# Reshaping an antibody Fv against a HigA family antidote protein

The target was a bacterial addiction module antidote protein of the HigA family, or possibly one domain of it. The binding site covered several helical segments and their adjoining loops.

Target sequence: MSQKLTPARVPTPGKILSRELEARGWTQKDLAEIMGRPVQTINEIIRGSKQITPETAIELSQALGTSAEFWTNLEAKYWLL

Starting Fv: VH: QVQLVQSGAEVKKPGSSVKVSCKASGGTFRGDIISWVRQAPGQGLEWMGWILPGSGKTNYAQKFQGRVIITADESSNTAYMELNSLKSEDTAVYYCAKIVRPPVYYDDLNSVTALNIWGQGTMVTVSS VL: DIVLTQTPLSLPVSLGDQASISCRSSQSLLDSDGNTYLHWYLQKPGQSPKLLIYKVSNRASGVPDRFSGSGSGTDFTLKISRVEAEDLGVYFCSQKYSPPRNTFGAGTKLELK

Predicted structure:
Amino acid sequence: MSQKLTPARVPTPGKILSRELEARGWTQKDLAEIMGRPVQTINEIIRGSKQITPETAIELSQALGTSAEFWTNLEAKYWLL
Amino acid sequence: QVQLVQSGAEVKKPGSSVKVSCKASGGTFRGDIISWVRQAPGQGLEWMGWILPGSGKTNYAQKFQGRVIITADESSNTAYMELNSLKSEDTAVYYCAKIVRPPVYYDDLNSVTALNIWGQGTMVTVSS
Amino acid sequence: DIVLTQTPLSLPVSLGDQASISCRSSQSLLDSDGNTYLHWYLQKPGQSPKLLIYKVSNRASGVPDRFSGSGSGTDFTLKISRVEAEDLGVYFCSQKYSPPRNTFGAGTKLELK
């Protein structure tokens, strides 16, 4: 899947996720344990090398208290720009 | 200001249960872990478990597994800790606590990962 | 679970003294992310614990610079350069591991001679 380069000032979905973790005082390992996912998956999402799938968006919404649509919409907006 | 306000002191008999409430205000609730920590008189702090209110996911210390039930009610922003089959050694002050990121932040890549907001504590006395 | 051993359990001081409190863990607290999740709390009589130092050496908001934390691996130290009356109370070290579970040391009571 090809990725479109984005301007440096548009935050990636991974950067938004990293900010959400920082707001809660969670590490990536903490989120991984809460979600029941490998920490490498969380790391790859934060670095931007893995997309947030619909399944992952649901898991993130349950962990972070956001809607699943928040994550799927971020993913769609970022990669279209 | 983020605050945690707990229910009042309780006196219980051995074998009974207690349910302590912890109302959160001034911040988010759904996606924030609420932790429970107790302190027996003259003793140290003992972590009991936590809840993530939005999902209802809990994590309990092994010592309390099977006796503690932690719940949350999103409509009232209130977490609850219920401890069953009380014994005299359960006499303690029970605290709820959470992590809140400080408000000033341009150099805050060094995130706070420690419990920094504590409820006022709830004394539970177990006596015959 | 990780065991935190504090020494001394009681530390009598005069106001103006330097104070040093040790916390030793049963295993390294260096996380795979390179951070060390070792924290210090002060509990004054009749009050809830208050965060003093997080991640070994970072002072929480409003904590005076006479408090400093240091250490690595399994050995950690809290120092107070000049003890004031408001510093009296019980100091706890704490650690966190994933999921965010905590353990606490038994405490060190800082009290007047």

Numbering is sequential along each chain, and antibody residues are marked heavy or light. At the start, the heavy chain lay against target Glu22 through Trp26, Ala63 and Gly65, while the light chain met target Thr27, Lys29, Asp30 and Glu33.

Each variant was built on the best design so far, called the parent. However plausible, all structures and binding effects here were computed, not measured.

## Heavy V104P

With heavy V104P, predicted binding rose relative to the parent. Neither valine nor proline at this CDR-H3 position held a steady contact with the target, so contacts did not explain the gain. Proline may have restricted the long loop to more useful shapes. The mutation was kept.

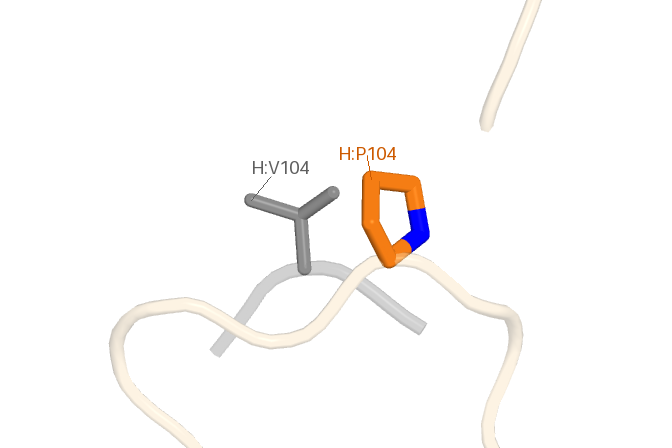
Heavy V104P, with no target residue near enough to draw; close-ups show the old side chain in gray, the new in orange and target residues in blue. Dashes in these pictures mark polar contacts in a single prediction; only those that persist from model to model count as bonds in the text.

## Heavy V100K + heavy T113H

Our model estimated that heavy V100K + heavy T113H, both in CDR-H3, boosted binding. Heavy His113 retained threonine's packing against target Gly25 and also reached Glu22 with a hydrogen bond. Heavy Lys100 only grazed target Ala23, where valine had made no lasting contact. The histidine seemed the likelier contributor, but neither mutation was tried alone. Both were carried forward.

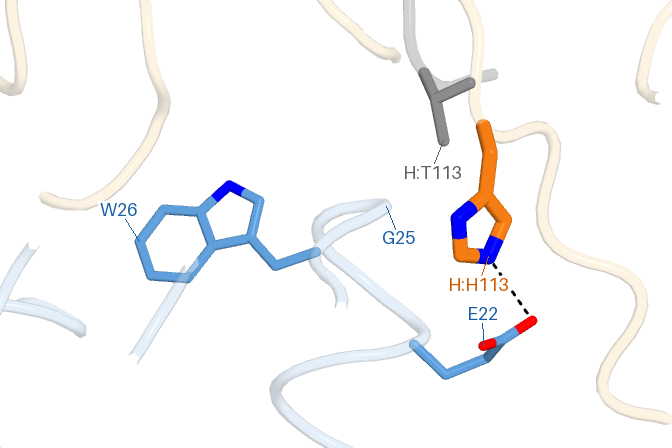
Heavy T113H with target Glu22, Gly25 and Trp26.

## Light S98R

Light S98R seemed to diminish predicted affinity sharply. In CDR-L3, the serine had hydrogen-bonded to target Asp30 and the backbone of Lys29. Arginine lost both bonds and set its positive charge against that lysine, which probably compounded the cost. The parent was retained.

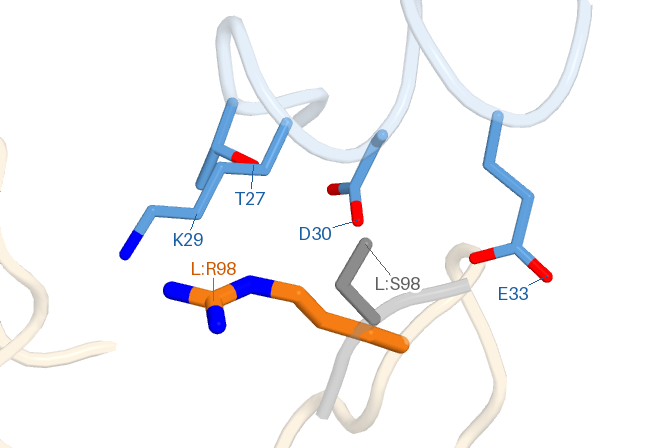
Light S98R with target Thr27, Lys29, Asp30 and Glu33.

## Heavy P102L

CDR-H3 was altered by heavy P102L, and the modelled grip on the target tightened. Proline had rested against target Ala23, whereas leucine formed a backbone-to-backbone hydrogen bond with it. Proline lacks an amide hydrogen, so the benefit may have come from restoring a backbone donor. Heavy Ile99 and Arg101 also gained contacts with target Gly25 and Ala23, respectively. This variant became the parent.

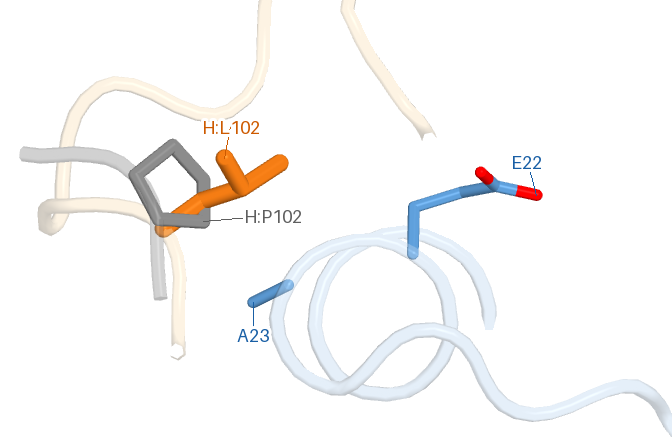
Heavy P102L with target Glu22 and Ala23.

## Heavy I99D + light D31E

With heavy I99D + light D31E, predicted binding fell far below the parent's, and no reliable pose emerged. Heavy Ile99 had covered target Gly25, and light Asp31 had formed a salt bridge with target Lys29. Placing a charge at a nonpolar contact looked more disruptive than lengthening an acid, although the effects could not be separated. Both were dropped.

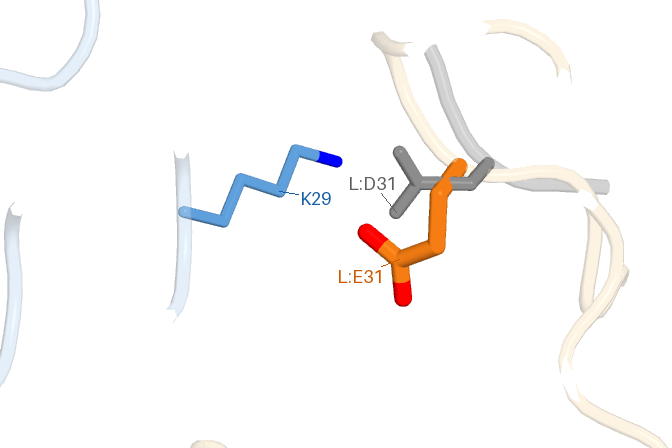
Light D31E, overlaid on the parent's pose, with target Lys29.

## Heavy H113F + light S32D

Our model estimated that heavy H113F + light S32D left binding about the same. Phenylalanine lay against target Glu22, Gly25 and Trp26 but gave up histidine's hydrogen bonds, and heavy Ser111 lost its bond to target Glu22. In CDR-L1, aspartate turned a hydrogen bond with target Lys29 into a salt bridge. A loss and a gain may have cancelled. The parent stayed.

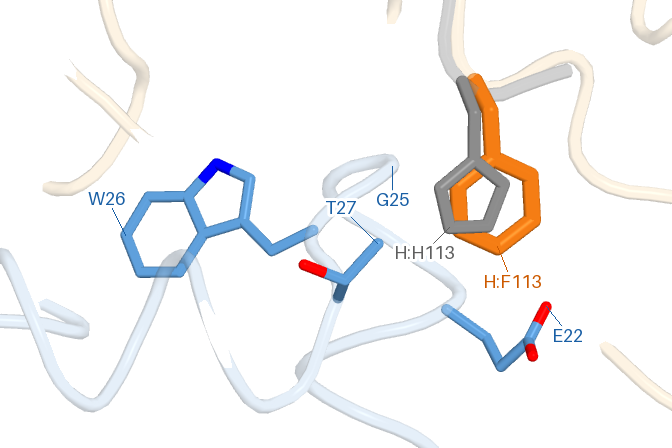
Heavy H113F with target Glu22, Gly25, Trp26 and Thr27.

## Heavy L52F + heavy Y106I

Heavy L52F + heavy Y106I appeared to lower computed affinity. In CDR-H2, phenylalanine touched the same target residues as leucine: Trp26, Ile34 and Ala63. Heavy Ile106 made a backbone hydrogen bond to target Arg19, where tyrosine had had no steady partner. Surrounding contacts shifted, with heavy Lys57 leaving target Ile34, perhaps to accommodate the larger ring. Neither mutation was kept.

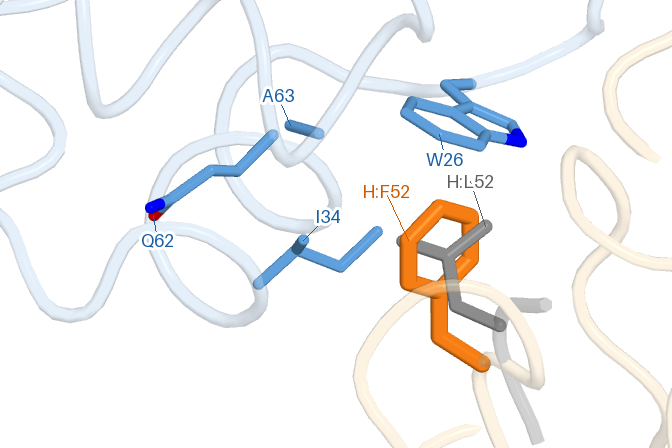
Heavy L52F with target Trp26, Ile34, Gln62 and Ala63.

## Heavy L102P + heavy S111A

The binder received heavy L102P + heavy S111A, and its predicted hold loosened. Restoring proline removed the backbone bond to target Ala23, while alanine replaced serine's hydrogen bond to target Glu22 with simple packing. Heavy His113 also lost its bond to target Gly25. This agreed with the earlier benefit of leucine, though alanine's share remained unknown. The pair was discarded.

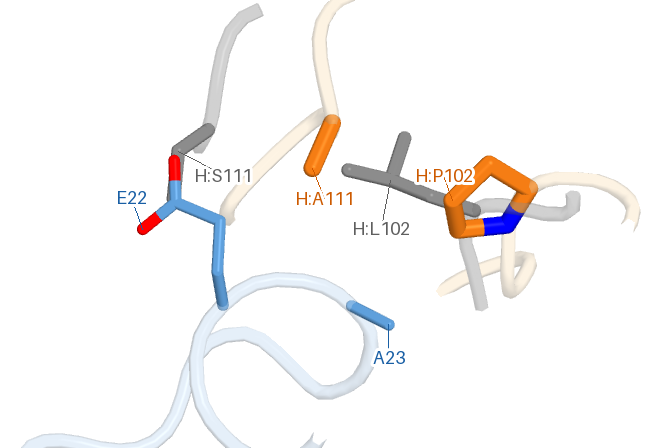
Heavy L102P + heavy S111A with target Glu22 and Ala23.

## Heavy H113L + light P100S

With heavy H113L + light P100S, predicted binding dropped steeply, and the complex could not be placed with confidence. The histidine had hydrogen-bonded to target Glu22 and the Gly25 backbone, which a leucine side chain cannot do. Light Pro100 had leaned on target Asp30 and may have braced CDR-L3. Either loss could have mattered, and the parent stood.

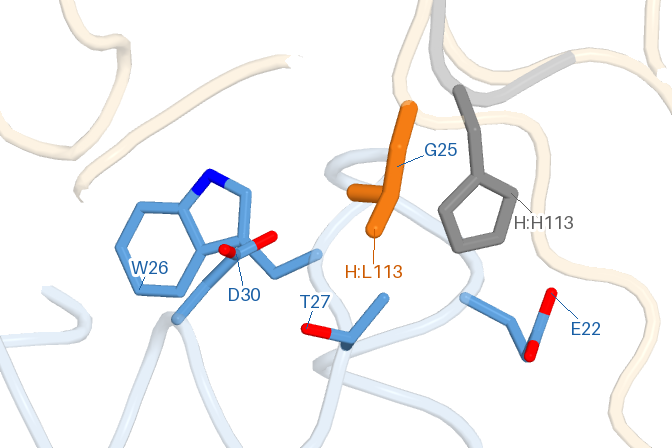
Heavy H113L, overlaid on the parent's pose, with target Glu22, Gly25, Trp26, Thr27 and Asp30.

## Heavy I33Q

Our model estimated that heavy I33Q greatly diminished binding, leaving no dependable pose. This CDR-H1 isoleucine had packed against target Trp26. A flexible, polar glutamine was probably a poor substitute for a branched hydrocarbon beside the indole ring. The mutation was rejected.

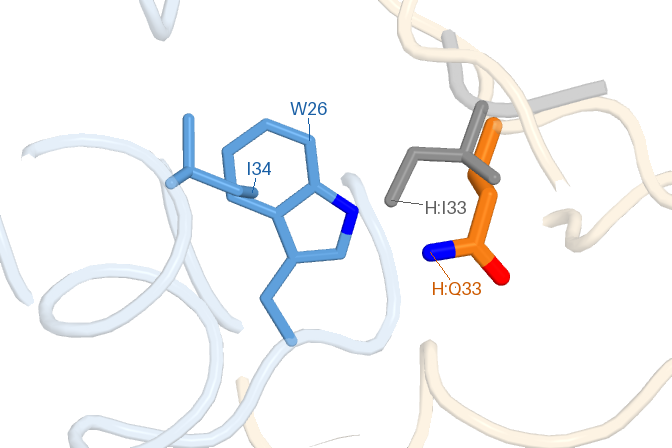
Heavy I33Q, overlaid on the parent's pose, with target Trp26 and Ile34.

## Heavy R101K

Heavy R101K seemed to reduce predicted affinity. Both residues lay against target Ala23 and Arg24, close to the latter's positive charge, so their direct contacts did not explain the difference. Elsewhere, heavy Ser111 lost its hydrogen bond to target Glu22 while other contacts formed. Arginine's flat guanidinium group may have fitted better, and it was retained.

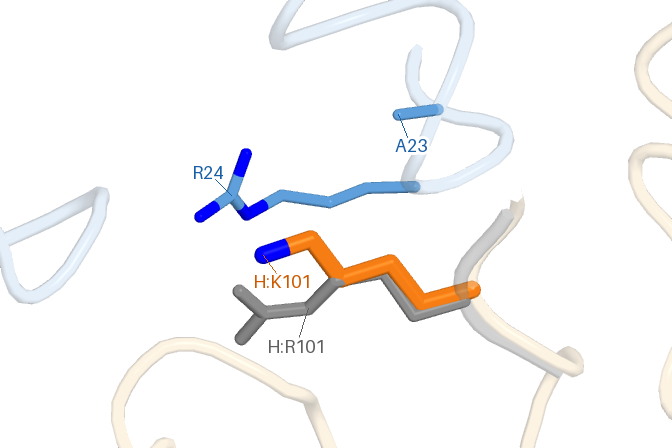
Heavy R101K with target Ala23 and Arg24.

## Heavy N110Q + light S32D

The binder was altered by heavy N110Q + light S32D, which tightened its modelled grip. Heavy Gln110 just brushed target Glu22, where asparagine had held no contact. Light Asp32 again replaced a hydrogen bond to target Lys29 with a salt bridge. Heavy Pro104 also reached target Arg19, and heavy Asp107 paired with target Lys15. Charge pairing plausibly helped, but light S32D was never tried alone. Both mutations were carried forward.

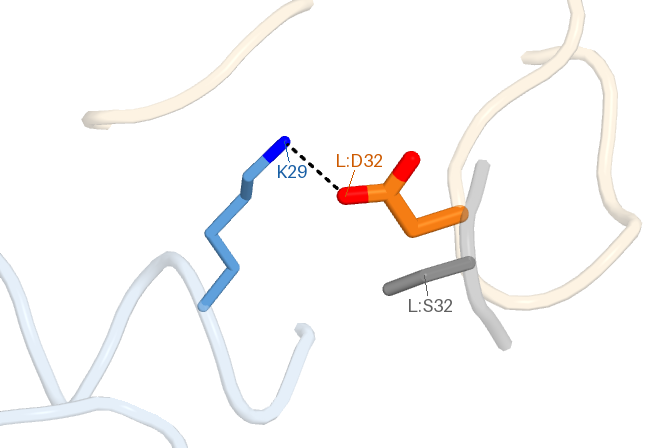
Light S32D with target Lys29.

## Heavy D107P

With heavy D107P, predicted binding stayed about level with the parent. Proline gave up salt bridges to target Lys15 and Arg19 and only skimmed the latter. Those bridges may have contributed little net stability, or loop stiffening may have offset their loss. The aspartate stayed.

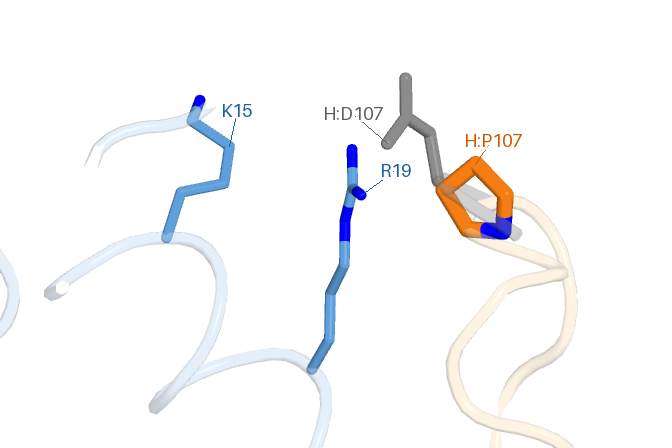
Heavy D107P with target Lys15 and Arg19.

## Heavy L52F

Our model estimated that heavy L52F alone weakened binding severely. The ring kept leucine's contacts with target Trp26 and Ala63 and added Ile34. However, heavy Arg30 left target Gly65, heavy Gly31 lost its backbone bond to target Arg24, and heavy Arg101 left target Ala23. The extra bulk probably displaced neighbouring loops. Leucine was retained.

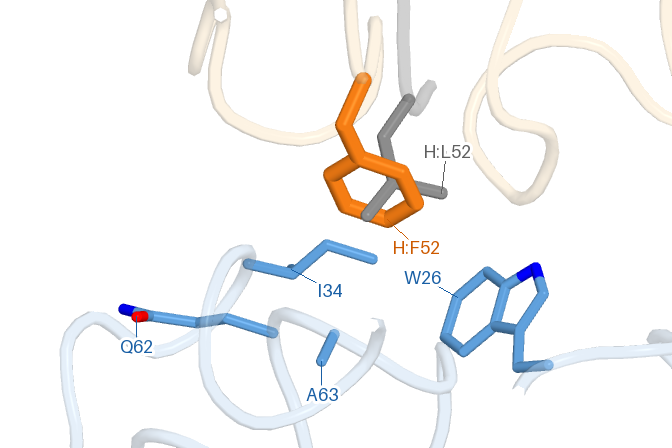
Heavy L52F with target Trp26, Ile34, Gln62 and Ala63.

## Heavy L52G + heavy D107W

Heavy L52G + heavy D107W appeared to cut computed affinity drastically. Glycine abandoned the packing against target Trp26 and Ala63, while tryptophan traded two salt bridges for a glancing contact with target Arg19. Since proline had removed those bridges at little cost, the missing leucine was the stronger suspect, though tryptophan's bulk could also have hurt. Neither mutation was kept.

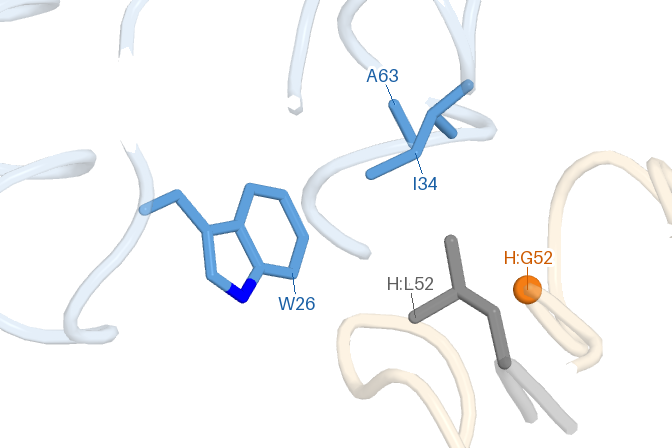
Heavy L52G with target Trp26, Ile34 and Ala63.

## The resulting design and the target's preferences

The best design combined heavy V100K + P102L + V104P + N110Q + T113H with light S32D. It was predicted to bind far better than the starting Fv, with a confidently modelled interface.

Final Fv: VH: QVQLVQSGAEVKKPGSSVKVSCKASGGTFRGDIISWVRQAPGQGLEWMGWILPGSGKTNYAQKFQGRVIITADESSNTAYMELNSLKSEDTAVYYCAKIKRLPPYYDDLQSVHALNIWGQGTMVTVSS VL: DIVLTQTPLSLPVSLGDQASISCRSSQSLLDDDGNTYLHWYLQKPGQSPKLLIYKVSNRASGVPDRFSGSGSGTDFTLKISRVEAEDLGVYFCSQKYSPPRNTFGAGTKLELK

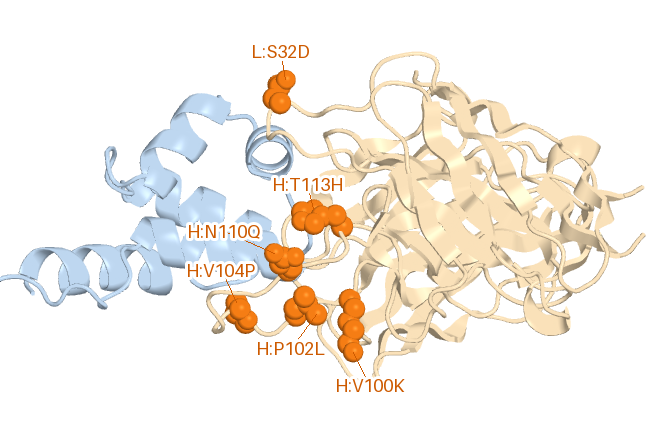
The whole final complex, with the target pale blue, the binder pale orange and side chains that differ from the start as orange spheres.

The predictions favored medium-sized aliphatic side chains around target Gly25, Trp26 and Ala63, supplied by heavy Ile33, Leu52 and, less certainly, Ile99. Along target Glu22 to Gly25, they favored heavy Arg101, a backbone donor at heavy position 102 and probably a hydrogen-bonding ring such as heavy His113. Proline helped at heavy position 104, whereas the salt bridges of heavy Asp107 appeared replaceable. At target Lys29 and Asp30, the preferred partners were small, polar light Ser98 and probably an acid at light position 32.

The single mutations argued most strongly against a polar residue at heavy position 33, an aromatic ring at heavy position 52, and a long, positive side chain beside target Lys29.